User: An isoleucine on a loop of my target, the C-terminal oligomerisation domain of a Bacteroidota glycosyl-hydrolase 97 protein, lies against both the framework and CDR3 of a designed nanobody. What surrounds it?

Target: MKKVPTTWDETLFVEGYPGDYVVLARRKGNNWYIAGINAEKKPKKLKLTLPMLGGKIPLLYNTNKANEPIMQVMYVNKKGKVFVTMQPESGFVIVL

Starting nanobody: QVQLQESGGGLVQAGGSLRLSCVASGRLSSARPRVWFRQAPGKERKFVAAILRSSTSYAESVKGRFTISRDNAKNTVHLQMNSLKPEDTAVYYCHSRDYRRGKDYWGKGTQVTVSS

Predicted complex (target, then binder):
């Protein structure tokens, strides 16, 4: 896994509500990290607009229904539409 | 430096099958993704399929017809294309991205032509 920076050039709030879930986008140089955390006890399906990922092939680190870590390639259309499901009390990271 | 080389393209009738191969040279390990794109004449390059370790992803237009697989011993990724349609006619490109460095590597492409 790529080492995550400890300082950031840019931080964007994407969406969320405190205590329920949050999605942030952070940039260091030309690399983007989108992280989501689901504090709820039920799955959360997200439709995100992330223009920085448009037309690109980031990596998705997530958790499946069996609560196992997964890593997969995702293709993001030019409009930046991203679909991610967060399991209960879990999260994801998208790396570009 | 990583070099990607596609092979296995050709002319096939609709309903037929082809198997594409992408061989990587250099330091491209199986822990890095391999991606197939295609580009029809006058069109944008479009995503087809990707593999990263055991995880696979497919464009909706090819699900159920195309299968991506990896042969780690030969540093090769395959795209099995079944039930081919004229709309699948394109140059097929193999791609990998070094996410640490933000670098993209592309093969030269292999032509697939599906006739009615």
């Amino acid at each position: 896994m790529k080492k995550v920076p400890t300082t950031w050039d840019e931080t964007l709030f994407v969406e969320g509500y405190p205590g329920d879930y949050v999605v942030l986008a952070r940039r260091k140089g030309n690399n983007w990290y989108i992280a989501g955390i689901n504090a709820e006890k039920k799955p959360k399906k997200l439709k995100l607009t992330l223009p920085m990922l448009g037309g690109k092939i980031p990596l998705l680190y997530n958790t499946n229904k069996a609560n196992e870590p997964i890593m997969q390639v995702m293709y993001v259309n030019k409009k930046g539409k991203v679909f991610v499901t967060m399991q209960p009390e879990s999260g994801f990271v998208i790396v570009l | 430096q990583v070099q990607l080389q596609e092979s296995g393209g050709g002319l096939v009738q609709a309903g037929g099958s082809l198997r594409l191969s992408c061989v990587a040279s250099g330091r491209l390990s199986s822990a890095r993704p391999r991606v197939w794109f295609r580009q029809a004449p006058g069109k944008e390059r479009k995503f087809v399929a990707a593999i990263l370790r055991s995880s696979t992803s497919y464009a909706e237009s090819v699900k159920g017809r195309f299968t991506i697989s990896r042969d780690n011993a030969k540093n090769t990724v395959h795209l099995q294309m079944n039930s081919l349609k004229p709309e699948d006619t394109a140059v097929y490109y193999c791609h990998s991205r070094d996410y640490r460095r933000g670098k993209d590597y592309w093969g030269k492409g292999t032509q697939v032509t599906v006739s009615s």

Expert: That is the target's Ile57, contacted by the binder's Phe37, His95 and Tyr99. Nearby, a target strand carrying Met71, Val73 and Tyr75 meets CDR2 and Phe47, while the target's Lys78 forms a salt bridge with the binder's Glu44. Numbering is sequential along each chain, not by an antibody scheme. Every structure and binding outcome here is computed, not measured.

User: Call the best design so far the parent. What is the expected effect of Ala31 to Asn in CDR1 with Arg100 to Ser in CDR3?

Expert: They are expected to enhance binding, and both carry forward. The binder's Asn31 brushes the target's Leu59 and Met71, where alanine makes no steady contact. Ser100, like arginine, only grazes the target's Lys2. The binder's Pro33 gains packing on Leu59, and Tyr99 on Leu96. Removing a positive charge near lysine may help, but neither substitution is isolated.

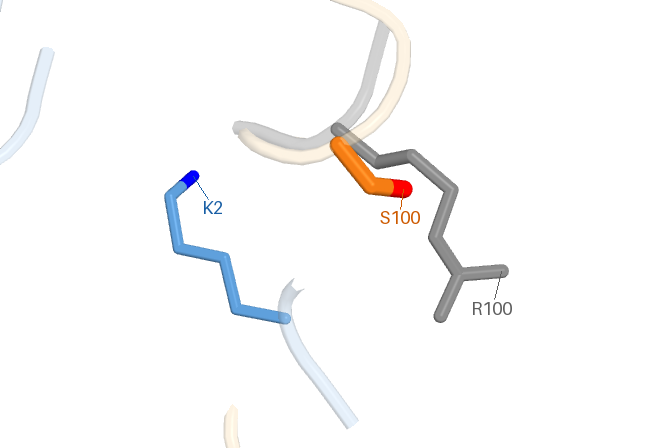
Arg100 to Ser near the target's Lys2, with the old side chain gray, the new one orange and target residues blue. These views use one predicted model apiece and draw its polar contacts as dashes; only those that persist from model to model count as bonds in the text.

User: Does Ala50 to Phe with Ile51 to Asp, in CDR2, bring stronger binding?

Expert: No, predicted binding weakens, so the parent stays. Ala50 packs against the target's Val73 and Ile51 skims it, but the variant cannot be placed reliably. A ring may crowd that space, or aspartate may disturb a normally hydrophobic position.

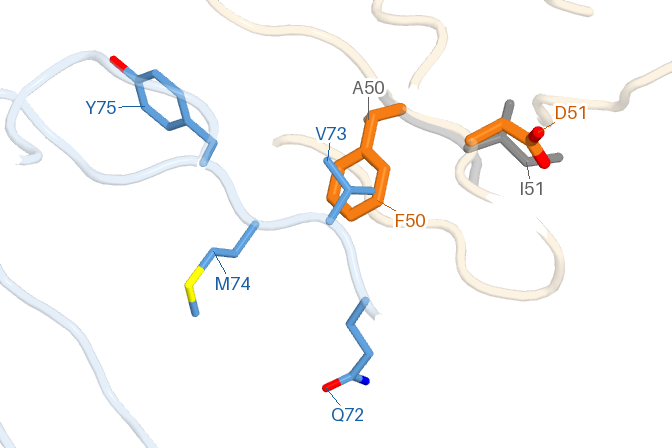
Ala50 to Phe and Ile51 to Asp, laid onto the parent's pose beside the target's Gln72, Val73, Met74 and Tyr75.

User: Would the binder's Asn31 to Ala with Ser100 to Leu be worth keeping?

Expert: No, modelled binding declines. Alanine gives up the light contact with the target's Leu59 and Met71, and the binder's Ser55 leaves Gln72, although Glu44 and Ser57 gain contacts. Leu100 merely grazes the target's Lys2 and Asn31, polar company for a hydrophobic side chain. Either substitution could be responsible.

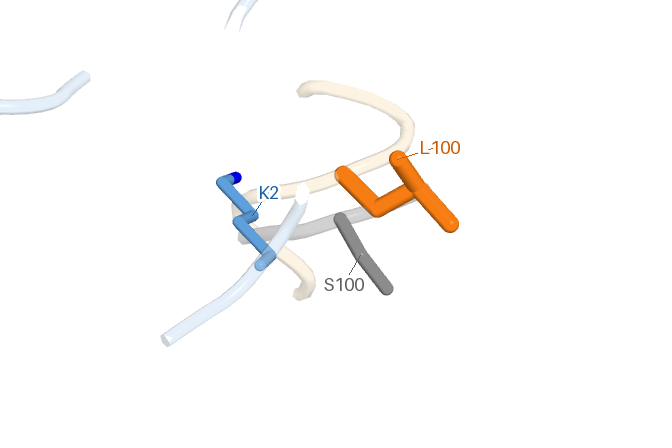
Ser100 to Leu near the target's Lys2.

User: What should I expect from Ile51 to Met with Leu52 to Arg?

Expert: Binding is expected to diminish sharply. The parent's Leu52 rests on the target's Met71 and Val73, with Ile51 just touching Val73. The variant has no dependable pose. A charge on that hydrophobic patch is a plausible cause, though Met51 may contribute.

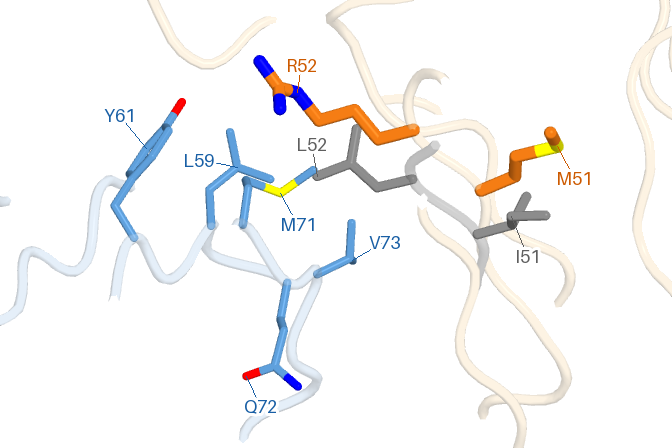
Leu52 to Arg and Ile51 to Met, with the target's Leu59, Tyr61, Met71, Gln72 and Val73.

User: Does Pro33 to Gly with Val35 to Ile, in CDR1, strengthen binding?

Expert: No, it is predicted to weaken. Pro33 lies against the target's Leu59 and Val73, and Val35 against Ile57. The new arrangement is uncertain, but glycine removes a side chain and may loosen the loop, while isoleucine needs extra room.

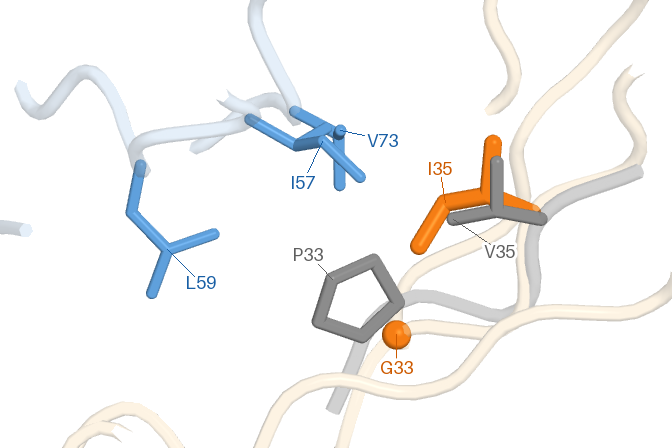
Val35 to Ile and Pro33 to Gly, with the target's Ile57, Leu59 and Val73.

User: Would Ser55 to Val with Arg97 to Glu be worth adopting?

Expert: No, computed binding declines. Binder position 55 trades the target's Gln72 for Met71 and Val73. Position 97 trades slight contact with the target's Asn31 and Leu96 for slight contact with Lys56. The pose shifts: the binder's Pro33 moves from Leu59 to Ile57 and Leu52 reaches Leu59, but Ala50 loses Val73 and Arg53 loses Met71. The new packing apparently fails to repay those losses.

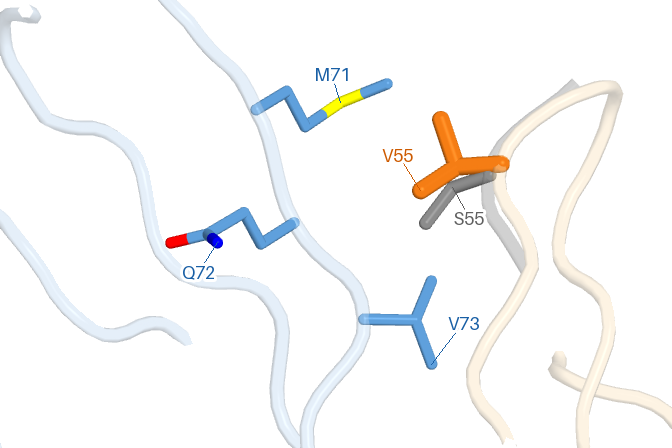
Ser55 to Val by the target's Met71, Gln72 and Val73, with the old binder laid onto the new pose.

User: What is the expected effect of Pro33 to Ala with Tyr99 to His?

Expert: They are expected to diminish binding, and no convincing pose emerges. Tyr99 hydrogen-bonds to the backbone of the target's Ile57 and packs against Ile57, Pro58, Leu59 and Leu96. Shorter, more polar histidine may be unable to do both jobs, and alanine offers Leu59 and Val73 less surface than proline.

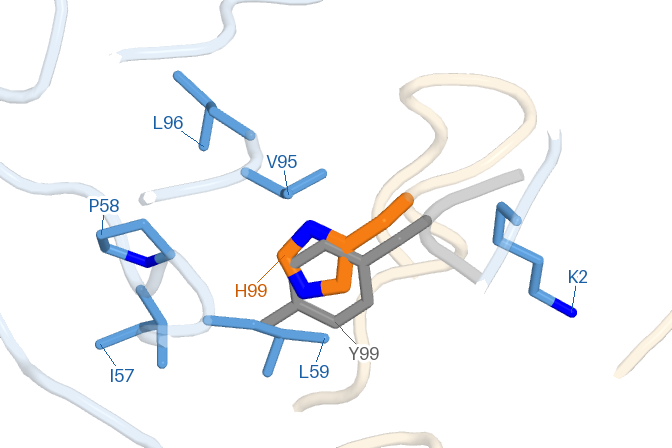
Tyr99 to His, with the target's Lys2, Ile57, Pro58, Leu59, Val95 and Leu96.

User: Does Pro33 to Val with Ser57 to Asn bind more strongly?

Expert: Yes, stronger binding is predicted, making this the parent. The binder's Asn57 hydrogen-bonds to the backbone of the target's Val73, which the parent's serine only skims. An amide suits an exposed strand edge. Val33 brushes the target's Ile57 and Val73, packing less than proline, and Leu52 moves from Val73 to Leu59. The hydrogen bond may help, but the two substitutions share the result.

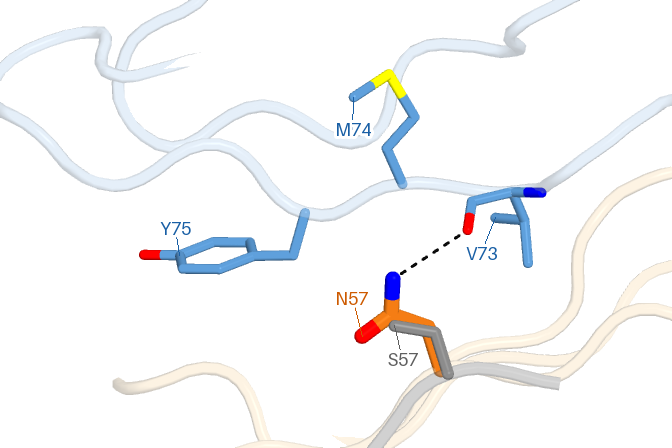
Ser57 to Asn beside the target's Val73, Met74 and Tyr75.

User: Would Val35 to Ile with Ser100 to Thr be worth keeping?

Expert: No, predicted binding declines. Ile35 meets the target's Ile57 just as valine does, Thr100 loses a faint contact with the target's Asn31, and the binder's Leu52 regains Val73. These small differences do not explain the drop.

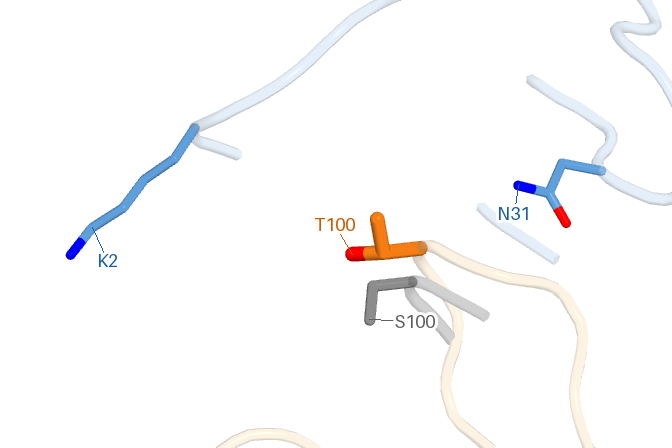
Ser100 to Thr near the target's Lys2 and Asn31.

User: What should Ser55 to Val with Asn57 to Ser do?

Expert: They are expected to diminish binding. Val55 packs against the target's Met71 but loses serine's contact with Gln72 and its hydrogen bond to the Val73 backbone. The binder's Ser57 keeps its own bond to that backbone, and both it and Val33 pack on Val73. The missing hydroxyl at 55 is thus a reasonable suspect, though unproven.

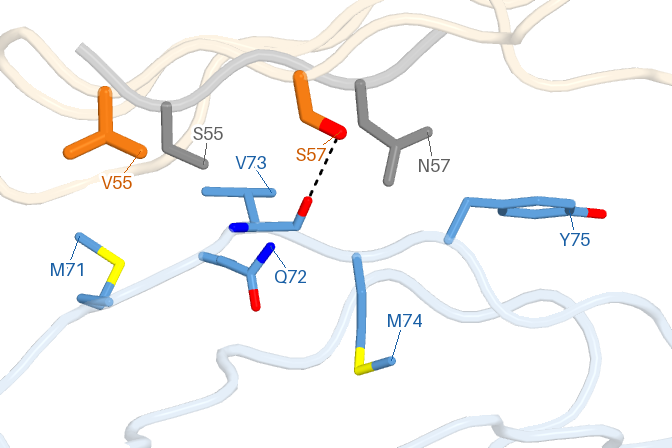
Ser55 to Val and Asn57 to Ser along the target's Met71 through Tyr75.

User: Does Ser55 to Met with Tyr99 to Glu give stronger binding?

Expert: No, modelled binding weakens greatly, with no trustworthy pose. Methionine lacks the hydroxyl that Ser55 offers the target's Val73 backbone. Glutamate replaces the ring lying on the target's Leu59 and Leu96 with a charge that is probably costly to bury.

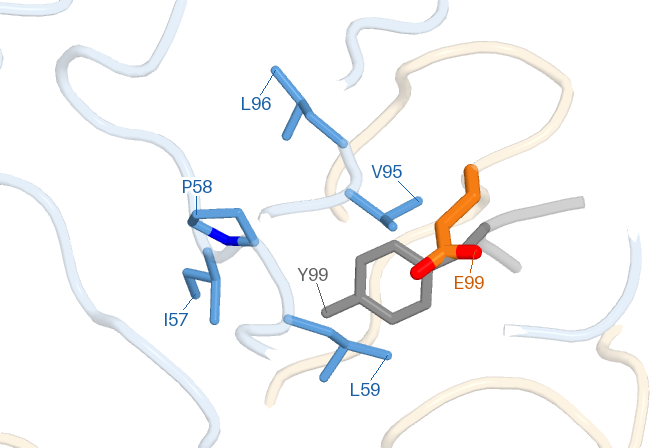
Tyr99 to Glu, with the target's Ile57, Pro58, Leu59, Val95 and Leu96.

User: Would Asn57 to Ser with Tyr99 to Asn be worth adopting?

Expert: No, predicted binding declines steeply, and the binder's placement is unresolved. Serine at 57 can reach the target's Val73 backbone in other designs, so suspicion falls on Asn99. It seems too small to cover the target's Leu59 and Leu96 while bonding to the Ile57 backbone.

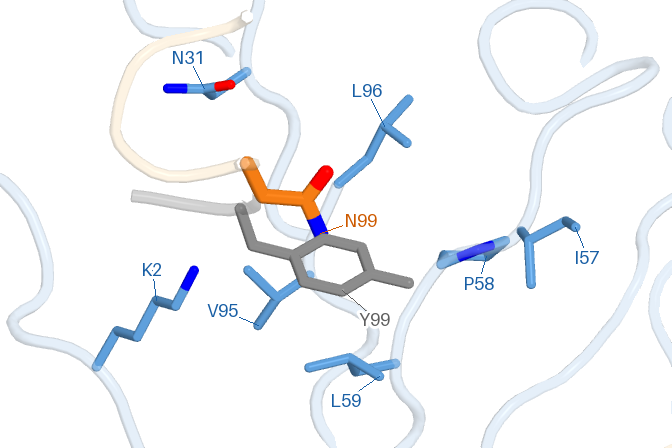
Tyr99 to Asn, with the target's Lys2, Asn31, Ile57, Pro58, Leu59, Val95 and Leu96.

User: What is the expected effect of Leu52 to Phe?

Expert: It is expected to enhance binding, and it joins the parent. Leucine contacts the target's Leu59 and Met71, whereas phenylalanine also spans Val73, and the binder's Ser55 gains packing on Met71. This lone substitution earns the credit, probably because a broad ring covers the hydrophobic patch better.

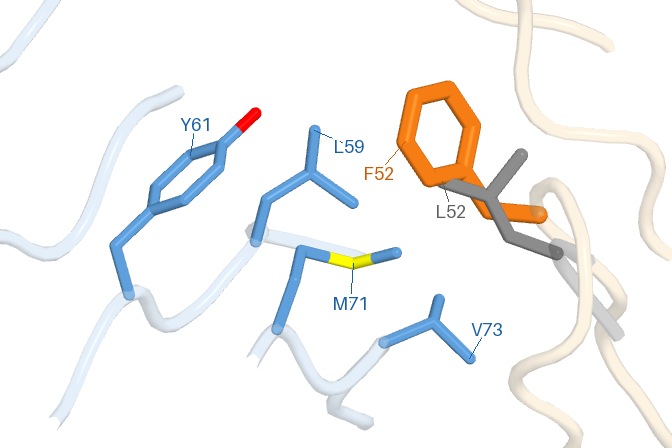
Leu52 to Phe among the target's Leu59, Tyr61, Met71 and Val73.

User: Does Thr56 to Ile with Arg101 to Ser bring stronger binding?

Expert: Yes, computed binding strengthens, and both carry forward. Before and after, binder position 56 only grazes the target's Val73, and 101 the target's Asn31. Tyr99 even loses packing on Val95, so the contacts leave this gain unexplained.

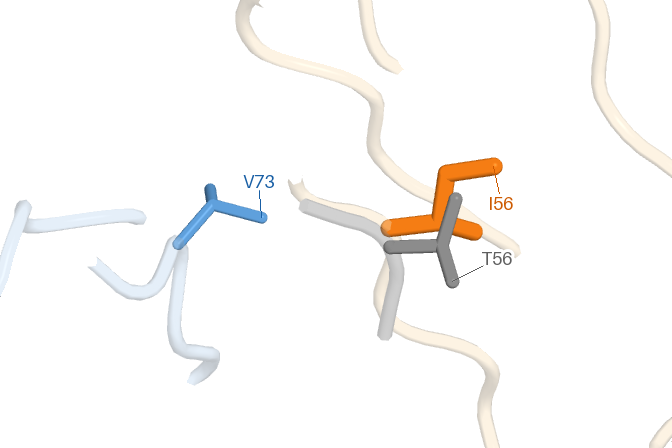
Thr56 to Ile near the target's Val73.

User: Would Phe52 to Met with Asn57 to Val be worth keeping?

Expert: No, predicted binding falls sharply. Met52 keeps the target's Leu59, Met71 and Val73 and adds Gln72. The binder's Val57 packs on Val73 and Met74 but cannot make asparagine's backbone hydrogen bond. Although Val33 gains packing, Ser55 loses it on Met71 and Val73, and Tyr99 loses a backbone hydrogen bond to the target's Asn31. Flexible methionine and nonpolar valine may both fit less well.

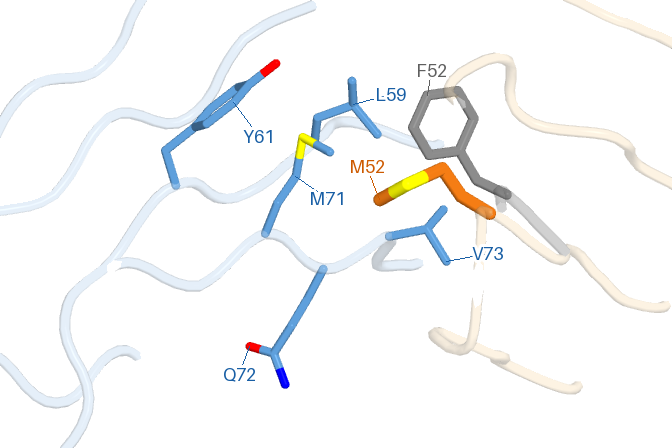
Phe52 to Met among the target's Leu59, Tyr61, Met71, Gln72 and Val73.

User: What should I expect from Phe52 to Asn with Ser100 to Gln?

Expert: Binding is expected to diminish greatly. Asn52 only skims the target's Leu59, Met71 and Val73, and the binder's Ser55 and Asn57 lose packing along that strand. Gln100 adds a backbone hydrogen bond to the target's Asn31, and Val33 and Tyr99 gain packing, but these apparently cannot make up for uncovering the hydrophobic patch.

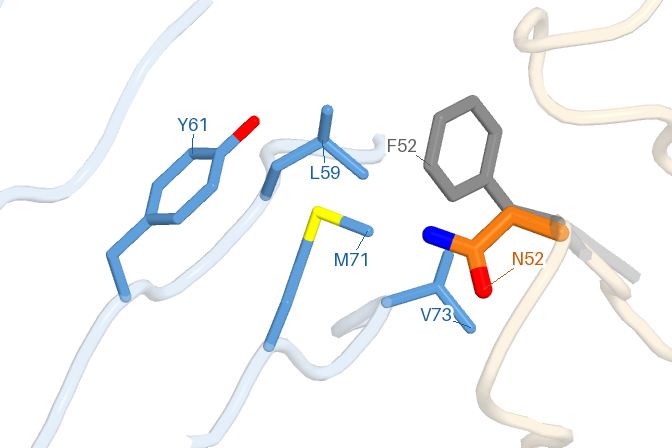
Phe52 to Asn among the target's Leu59, Tyr61, Met71 and Val73.

User: Which design is best overall?

Expert: The one carrying Asn31, Val33, Phe52, Ile56, Asn57, Ser100 and Ser101. It is predicted to bind far better than the start, with a confidently modelled interface.

Final nanobody: QVQLQESGGGLVQAGGSLRLSCVASGRLSSNRVRVWFRQAPGKERKFVAAIFRSSINYAESVKGRFTISRDNAKNTVHLQMNSLKPEDTAVYYCHSRDYSSGKDYWGKGTQVTVSS

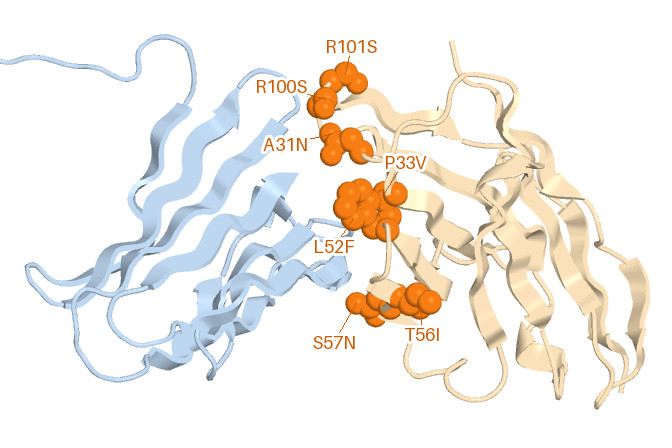
The final complex, with the target pale blue, the binder pale orange and side chains differing from the start as orange spheres.

User: What does this target want from a binder?

Expert: The predictions favor hydrophobic cover combined with hydrogen bonds to exposed backbone. The best supported choice is the binder's Phe52, over the target's Leu59, Met71 and Val73. Tyr99 suits Leu59 and Leu96 while bonding to the target's Ile57 backbone, and the polar Ser55 and Asn57 suit the Val73 backbone.

Around these, the binder's Val33, Val35, Phe37 and Phe47 surround the target's Ile57, Arg53 rests on Met71, Arg97 bonds to the Asn30 and Leu96 backbones, and Glu44 pairs with Lys78.

The predictions disfavor polar or charged side chains at binder position 52, replacing Tyr99, nonpolar residues at 55 or 57, and extra bulk at 35 or 50. Those warnings come from paired substitutions, so each is an inference.